# Mutating a nanobody against a ChrR-like cupin

The target is a ChrR-like cupin domain-containing protein from Arcobacteraceae, and the sequence used here may be a single domain of it. Its site spans several strands and neighbouring loops, which mix hydrophobic, polar and charged side chains.

Target sequence: MQLANFNGIVSNLLDNITPVEITKGVSQYILWKNNDGKLTAIYKFEKNSKLPFLDEHNLFDEHIFVISGVFNDGNKKYKEGSFIINPKGTSHIPQSEEGCTILVTNE

The binder is a nanobody (VHH), and its starting sequence is: EVQLVESGGGLVQAGGSLRLFCAASGFTVSDYPISWLRQAPGKRREWVALIRSSGSTLYADSVKDRFTISRDNAKNTVSLQMNSLKPEDTAIYFCARQNYDDGSLLLLSYDYWGQGTQVTVSS

Predicted starting complex, target first:
Amino acid sequence: MQLANFNGIVSNLLDNITPVEITKGVSQYILWKNNDGKLTAIYKFEKNSKLPFLDEHNLFDEHIFVISGVFNDGNKKYKEGSFIINPKGTSHIPQSEEGCTILVTNE
Amino acid sequence: EVQLVESGGGLVQAGGSLRLFCAASGFTVSDYPISWLRQAPGKRREWVALIRSSGSTLYADSVKDRFTISRDNAKNTVSLQMNSLKPEDTAIYFCARQNYDDGSLLLLSYDYWGQGTQVTVSS
């Protein structure tokens, strides 16, 4: 029976991360990043929060999973459990009337 | 070695002005987006202003029309002119380099930070 290999595993706990408020009511918790522009982060949107300008995807595809609440991209509302791919060349206006928590990665 | 060093903080009365400076070394300041952020006691660090490599600028709503971010390529510095200061502007101010200019605020990450400079606005 082959033994499990745990070498190189990286973990993080959200409670240990000091967030940055990237705009009023939106907090970024970086779980992981590298030197090539890749990012895994949690975003907490307070009630009635909204990015103040167009959020563009010029270099990377963006993947979003809605952990809780309702994420509104300015066109469509996505409830808890939704998975969204925003390909390069797309743009949106992330916001949330009720508040939400989302996981974001990029490719 | 990449470094960012803030200066220009101090004590000022409400309604007054201050100019902060961010001196960059180890990279060309015009090649990267540079942000100012601030952290008040007991609060989360919040974004204040951004100058993109293109020279375009963005501001948080709380400082719009009062603060101006600018870049001096000859001195390799970014500055923040802060006018009409309010007690709620009291914070440690940091400059930070962003790693990519994807145009995405959600994908934003800061790879280098300065040590911060204290701004205190008395009522």

All structures and outcomes here are computed predictions, with nothing measured in a laboratory. Residues are numbered sequentially along each chain, without an antibody numbering scheme. Each mutant is made from, and compared with, the best design so far, called the working design.

## 1. L106R and S109L

In the binder's third complementarity-determining region (CDR3), Leu106 becomes a charged arginine and Ser109 a hydrophobic leucine. Their original partners are unknown, because the starting design cannot be placed reliably on the target. The mutant is predicted to be a worse binder than the working design. Its placement is also uncertain, so contacts offer no explanation, and both mutations are dropped.

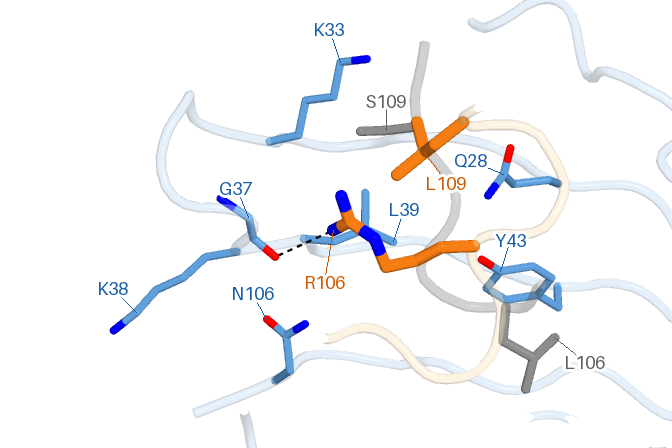
L106R and S109L are shown with target Gln28, Lys33 and Tyr43, with old side chains gray, new ones orange and target residues blue. Throughout, dashed lines are the polar contacts of just the one model drawn; the text counts only contacts that most of the models share.

## 2. L107V

Binder Leu107, a CDR3 residue with no assignable contacts, is shortened to valine. With this mutation, the predicted interaction is undermined. There is no dependable model of the complex to show why, and leucine stays.

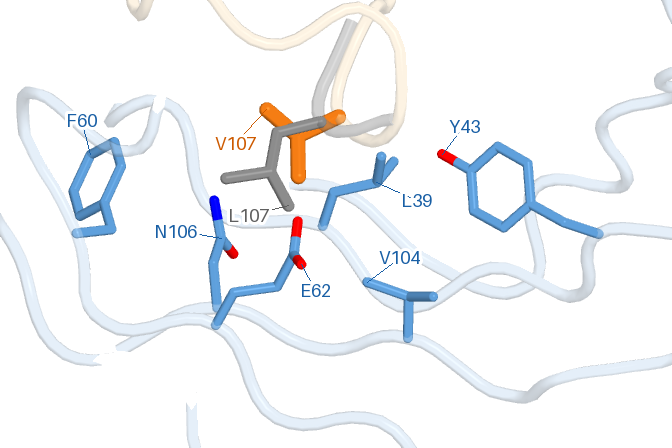
L107V is shown with target Leu39, Glu62 and Asn106.

## 3. D102K

This mutation reverses the charge of CDR3 Asp102, whose partners are likewise unresolved. Judged against the working design, the mutant's expected hold on the target is looser. Lysine's surroundings are unknown, so the loss cannot be traced to a particular repulsion. Aspartate is retained.

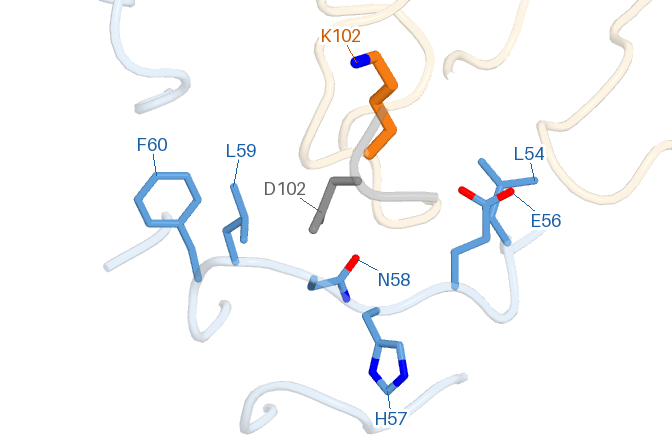
D102K is shown with target His57, Asn58, Leu59 and Phe60.

## 4. Y100F

Binder Tyr100, also without defined partners, loses its hydroxyl but keeps its ring. The mutant is predicted to be about as good a binder as the working design. The hydroxyl seems to matter little in this background, although neither complex is well defined. The starting sequence remains the working design.

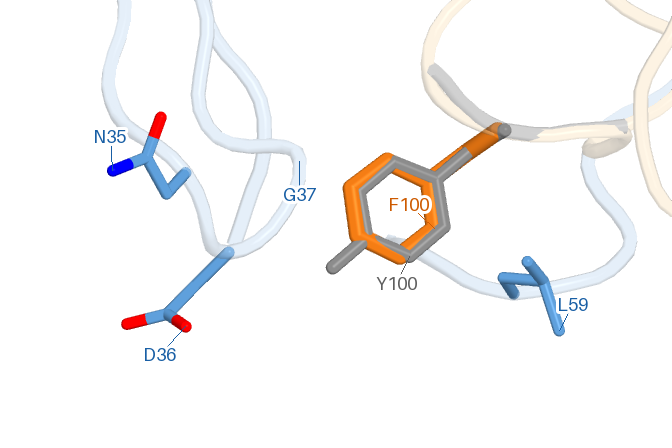
Y100F is shown with target Asn35, Asp36, Gly37 and Leu59.

## 5. N99D and L108M

In CDR3, Asn99 becomes a negatively charged aspartate and Leu108 a more flexible methionine. Neither original residue has established contacts. Owing to the pair, the predicted interaction is reinforced, and this mutant becomes the working design.

The complex can now be modelled with confidence. Binder Asp99 forms a salt bridge with target Lys33, and the backbone of Met108 hydrogen-bonds to target Gln28. The charge pair plausibly helps to position the loop, but this mutant alone cannot divide the credit between the mutations.

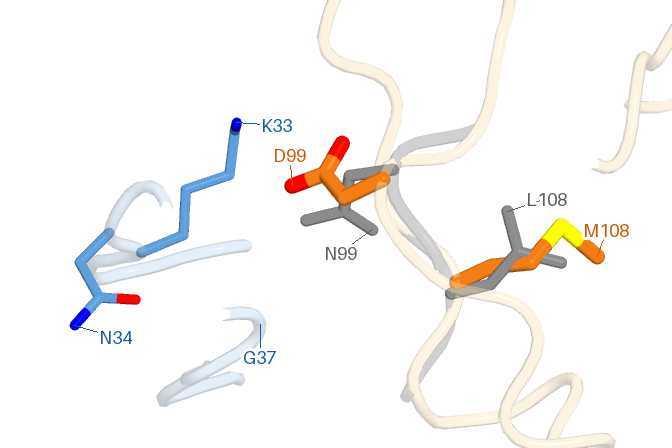
N99D and L108M are shown with target Lys33, Asn34 and Gly37.

## 6. D111W

Binder Asp111, which only grazes target Lys33, becomes a bulky tryptophan. Compared with the working design, the mutant's predicted hold is far looser, and it is discarded. It has no reliable placement on the target. Losing a negative charge near the lysine may matter, or the indole ring may disturb the shape of CDR3.

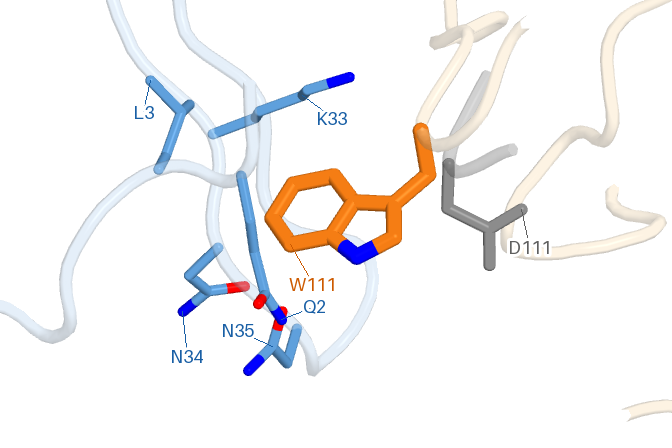
D111W is shown with target Lys33, Asn34 and Asn35.

## 7. S104T and L107F

Both mutations enlarge CDR3 side chains. Binder Ser104 hydrogen-bonds to target Asp55 and pairs backbone to backbone with target Glu56, while binder Leu107 rests against target Leu39 and Asn106. The mutant is predicted to bind worse than the working design and is set aside. Its contacts cannot be assigned. Crowding by either the added methyl group or the aromatic ring is a possible cause.

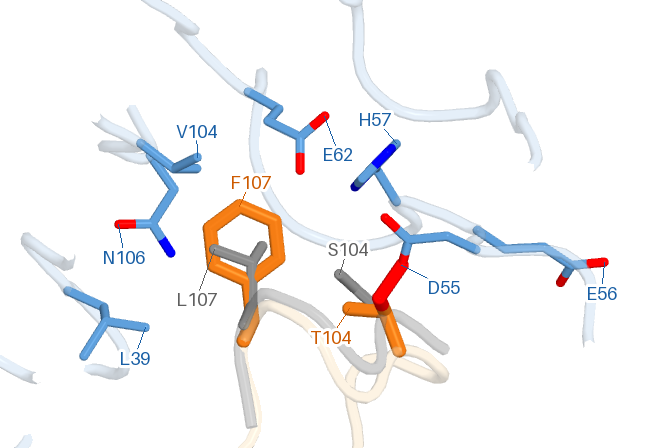
S104T and L107F are shown with target Leu39, Asp55, Glu56 and Asn106.

## 8. L105Y and S109W

Large aromatics replace binder Leu105 and Ser109. The leucine lies against target Leu51 and bonds through its backbone to target Asp55, and the serine brushes target Ile30, Lys33 and Leu39. With these mutations, the computed interaction is severely undermined, and neither is kept. No trustworthy arrangement of the complex emerges, perhaps because one or both rings need more room than the site allows.

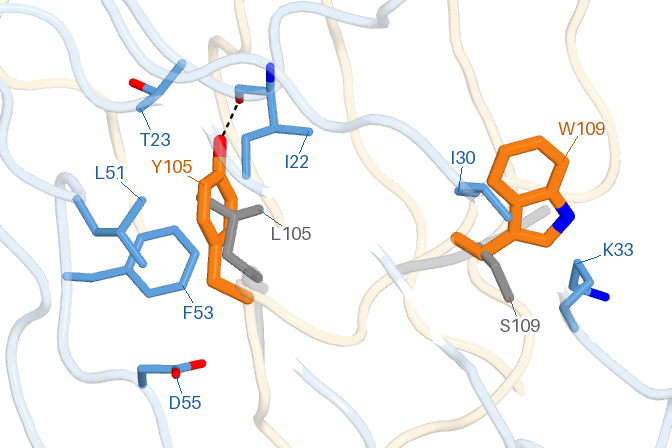
L105Y and S109W are shown with target Ile30, Lys33, Leu51 and Asp55.

## 9. S104F and L105E

Binder Ser104 and Leu105, both hydrogen-bonded to target Asp55, become phenylalanine and glutamate. Relative to the working design, the expected hold is much looser, so the pair is dropped. The new contacts are unresolved. Phenylalanine removes the serine hydroxyl, and glutamate would bring negative charge toward target Asp55 and Glu56, so either could be responsible.

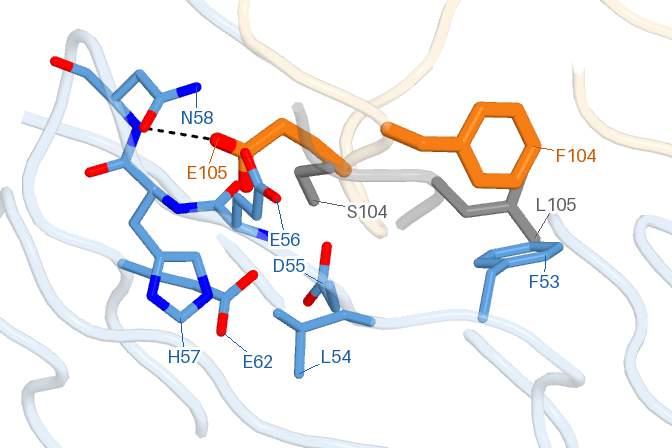
S104F and L105E are shown with target Phe53, Asp55 and Glu56.

## 10. Y100S and D111Q

Binder Tyr100 shrinks to serine, and Asp111, at the fringe of target Lys33, becomes a neutral glutamine. In the working design, the tyrosine lies against target Asp36, Gly37 and Leu59 and hydrogen-bonds to the target backbone at Asn35 and Asp36. The mutant is predicted to be a worse binder and is not adopted. Its position is uncertain, and the cost could come from losing either the ring that spans these target loops or the charge near the lysine.

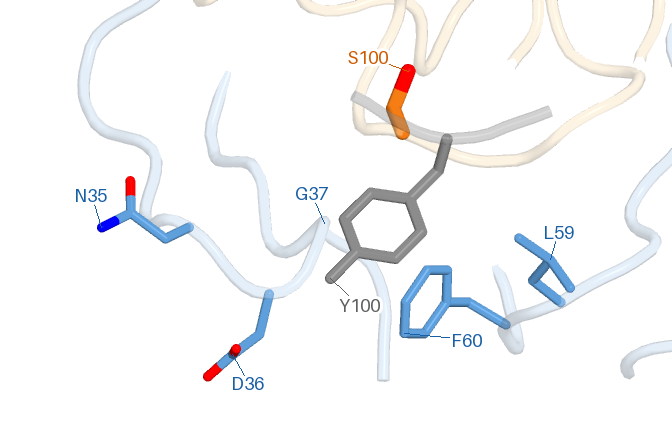
Y100S is shown with target Asn35, Asp36, Gly37 and Leu59.

## 11. L107V

Valine again replaces binder Leu107, now in a design where the leucine visibly contacts target Leu39 and Asn106. As a result, the predicted interaction is greatly undermined, and leucine stays. The mutant cannot be placed with confidence. Valine is shorter and branches closer to the backbone, so it probably fails to reach these target strands, which would also fit mutant 2.

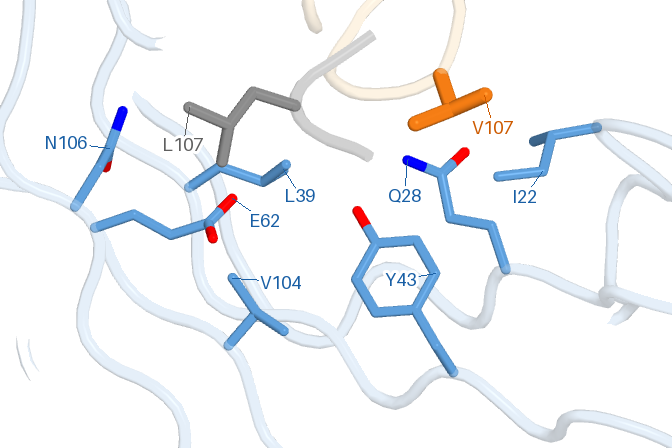
L107V is laid onto the earlier design's pose, with target Leu39, Glu62, Val104 and Asn106.

## 12. D102G and Y110R

Binder Asp102 becomes glycine, and Tyr110, in marginal contact with target Lys33, becomes arginine. The aspartate nestles against the target from His57 to Phe60, hydrogen-bonding to the backbone of Asn58, Leu59 and Phe60. Judged against the working design, the modelled hold is far looser, and both mutations are discarded.

The mutant complex is poorly defined. A carboxylate is well suited to accepting hydrogen bonds from a loop's backbone, so its removal is a likely cause. However, arginine near the target lysine could also be unfavorable.

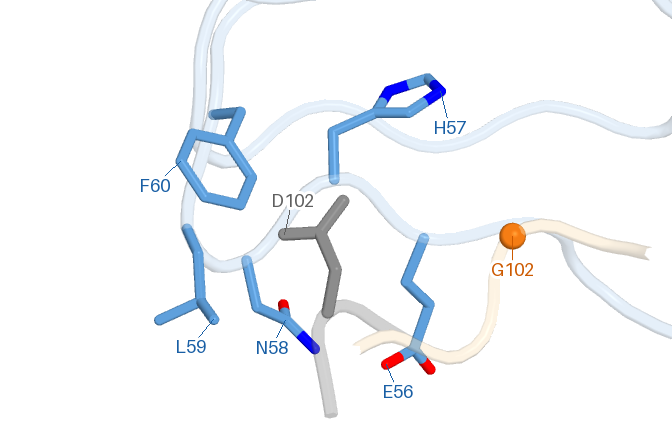
D102G is laid onto the earlier design's pose, with target His57, Asn58, Leu59 and Phe60.

## 13. L58R

In the binder's CDR2, Leu58 leans on target Phe53 and is replaced by arginine. The mutant is predicted to be a better binder than the working design and takes its place.

Arg58 keeps the contact with target Phe53. Binder framework residue Trp47 now meets that ring too, and binder Leu105 reaches target Pro52. Arginine's long side chain can cover an aromatic surface while carrying a positive charge, which may suit the nearby acidic stretch of the target.

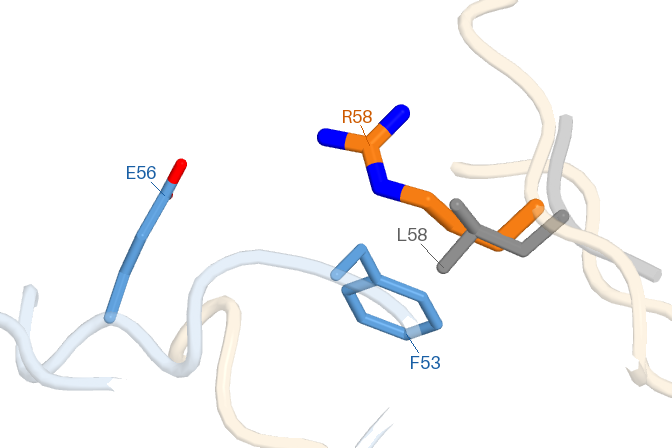
L58R is shown with target Phe53 and Glu56.

## 14. L105H and L107Q

Polar residues replace two CDR3 leucines. Leu105 contacts target Ile22, Leu51, Pro52 and Phe53, and Leu107 contacts target Leu39 and Asn106. Through these mutations, the predicted interaction is reinforced, and both are carried forward.

Binder His105 gives up target Pro52 but keeps its other partners and adds a hydrogen bond to the backbone of target Ile22. Binder Gln107 preserves the leucine's packing and hydrogen-bonds to target Glu62 and Asn106. Elsewhere, binder Asp102 loses its packing against target Phe60. Both new side chains appear to fill space while satisfying polar groups, though their contributions are not separated here.

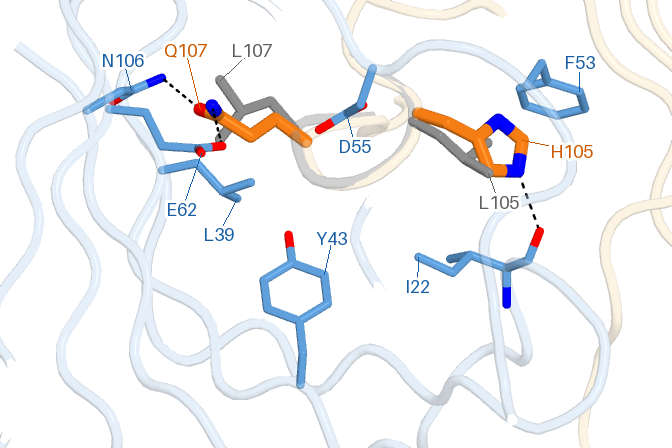
L105H and L107Q are shown with target Ile22, Phe53, Glu62 and Asn106.

## 15. D99N

Binder Asp99, salt-bridged to target Lys33, reverts to asparagine while Met108 stays. Against the working design, the predicted hold is far looser, so aspartate is retained. The mutant no longer has a well-defined position on the target. Because the two side chains are nearly the same size, the result points to the negative charge and supports a role for N99D in mutant 5.

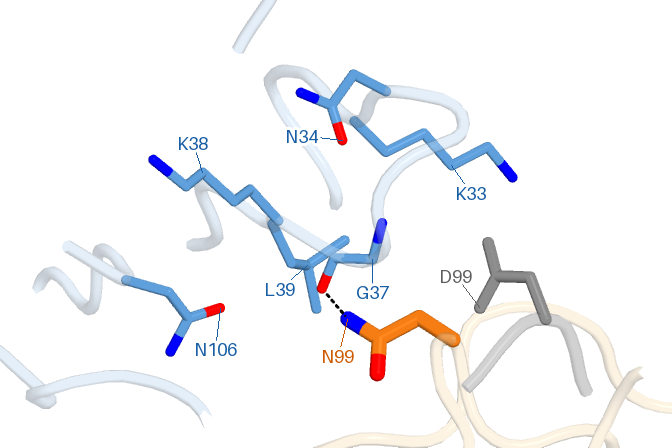
D99N is shown with target Lys33, Asn34 and Gly37.

## 16. S104K and Y110D

Binder Ser104, bonded to target Asp55 and Glu56, becomes lysine, and Tyr110, which skims target Lys33, becomes aspartate. The mutant is predicted to be a much worse binder than the working design and is dropped. Its contacts are unknown. Although each new charge is opposite to that of its target neighbours, lysine may be too long for the serine's space, or the loop may need a ring at position 110.

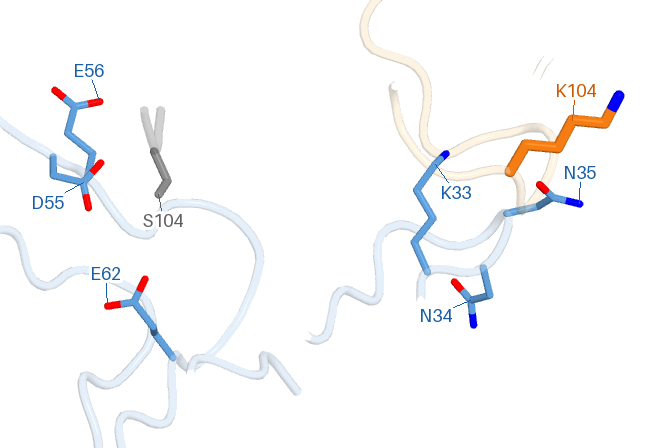
S104K is laid onto the earlier design's pose, with target Asp55, Glu56 and Glu62.

## 17. Y110F

Binder Tyr110, still only lightly touching target Lys33, loses its hydroxyl. With this mutation, the computed interaction is reinforced, and the mutant becomes the working design. Phe110 makes the same glancing contact, while binder Leu106 loses its packing against target Leu51, Asp55 and Pro94. These contacts do not explain the gain.

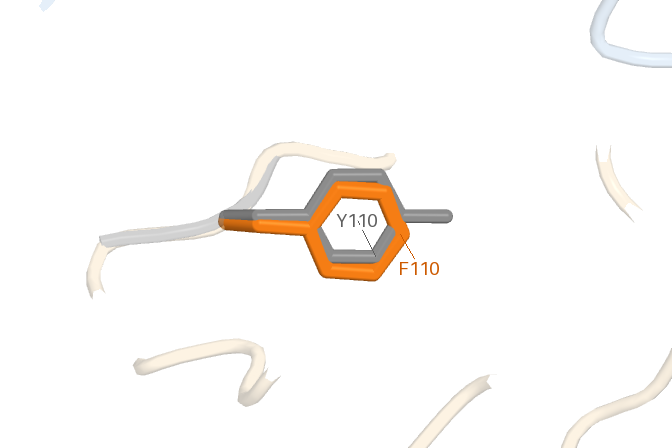
Y110F is shown with no target residue close enough to be drawn.

## 18. R58V

Valine replaces binder Arg58, which in the current working design both covers target Phe53 and hydrogen-bonds to the backbone of target Leu54. The mutant's expected hold is far looser than that of the working design, and arginine stays.

Val58 still touches the target ring but lacks the hydrogen bond. At target Lys33, binder Phe110 gains a backbone hydrogen bond and Ser109 loses contact. Since leucine, valine and arginine all meet target Phe53, arginine's advantage probably lies in its reach and its charged, hydrogen-bonding tip.

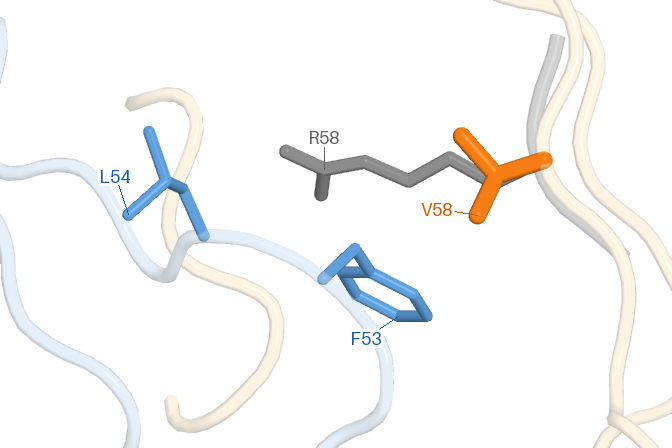
R58V is shown with target Phe53 and Leu54.

## 19. H105L

Binder His105 reverts to leucine while Gln107 stays. The histidine sits among target Ile22, Leu51 and Phe53 and hydrogen-bonds to the backbone of Ile22. The mutant is predicted to be a far worse binder than the working design, so histidine is kept.

Leu105 touches target Leu51, Pro52 and Phe53 but loses Ile22. Hydrogen bonds also disappear from binder Arg58, Ser104 and Leu106 to target Leu54, Glu56 and Gln28, respectively, although binder Leu106 and Phe110 gain other contacts. Histidine thus matters in its own right in this background, perhaps because its link to the target strand keeps neighbouring contacts aligned.

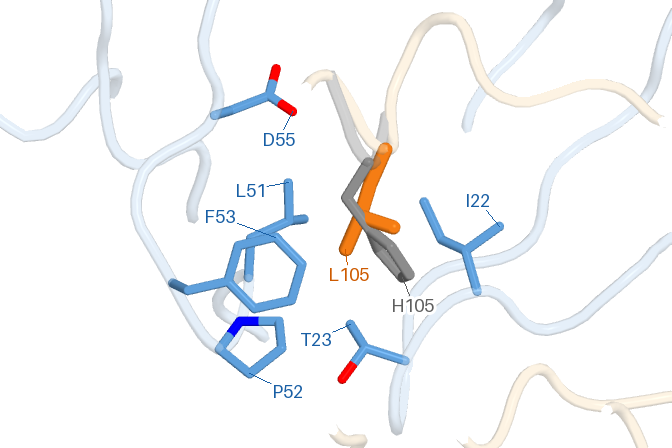
H105L is shown with target Ile22, Leu51, Pro52 and Phe53.

## The final design

The best design overall is mutant 17, which carries L58R, N99D, L105H, L107Q, L108M and Y110F. It is predicted to bind far better than the starting design, and its interface is modelled with confidence.

Final sequence: EVQLVESGGGLVQAGGSLRLFCAASGFTVSDYPISWLRQAPGKRREWVALIRSSGSTRYADSVKDRFTISRDNAKNTVSLQMNSLKPEDTAIYFCARQDYDDGSHLQMSFDYWGQGTQVTVSS

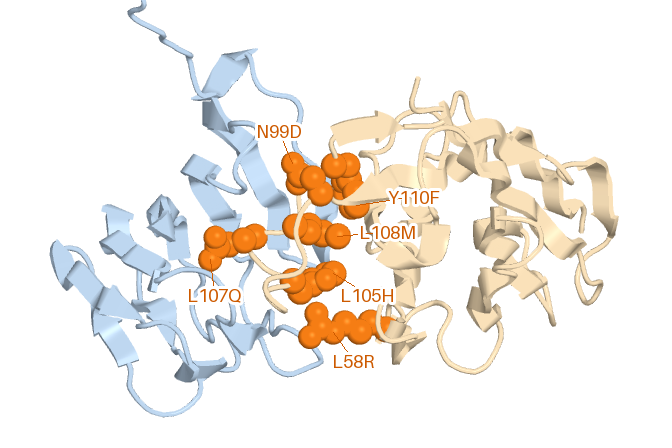
The whole final complex is shown with the target pale blue, the binder pale orange and the side chains that differ from the start as orange spheres.

## What this target wants from a binder

The predictions favor a CDR3 that lies along the target and bonds through its backbone, with binder Gly103 to Leu106 and Met108 engaging target Gln28, Tyr43, Asp55 and Glu56. Unmutated residues lend support: binder Arg45 and Trp47 pair with the backbone of target Glu21, and binder Arg52 forms a salt bridge with target Glu56.

Single mutations give the clearest predicted preferences. Binder position 58 favors a long, positive arginine beside target Phe53, and position 105 a histidine that both packs and hydrogen-bonds. Position 99 favors a negative charge, although its earlier salt bridge with target Lys33 is not among the final model's contacts. Position 102 favors aspartate over lysine, and position 110 phenylalanine over tyrosine. Paired mutations suggest, less firmly, a ring at 100, a small serine at 104 and a glutamine at 107 that reaches target Glu62 and Asn106.

The predictions disfavor valine at binder positions 58 and 107, tryptophan at 111, and the tested combinations that enlarge 104 or 109. Overall, they favor side chains that preserve packing while adding a well-placed hydrogen bond or charge over those that simply add bulk.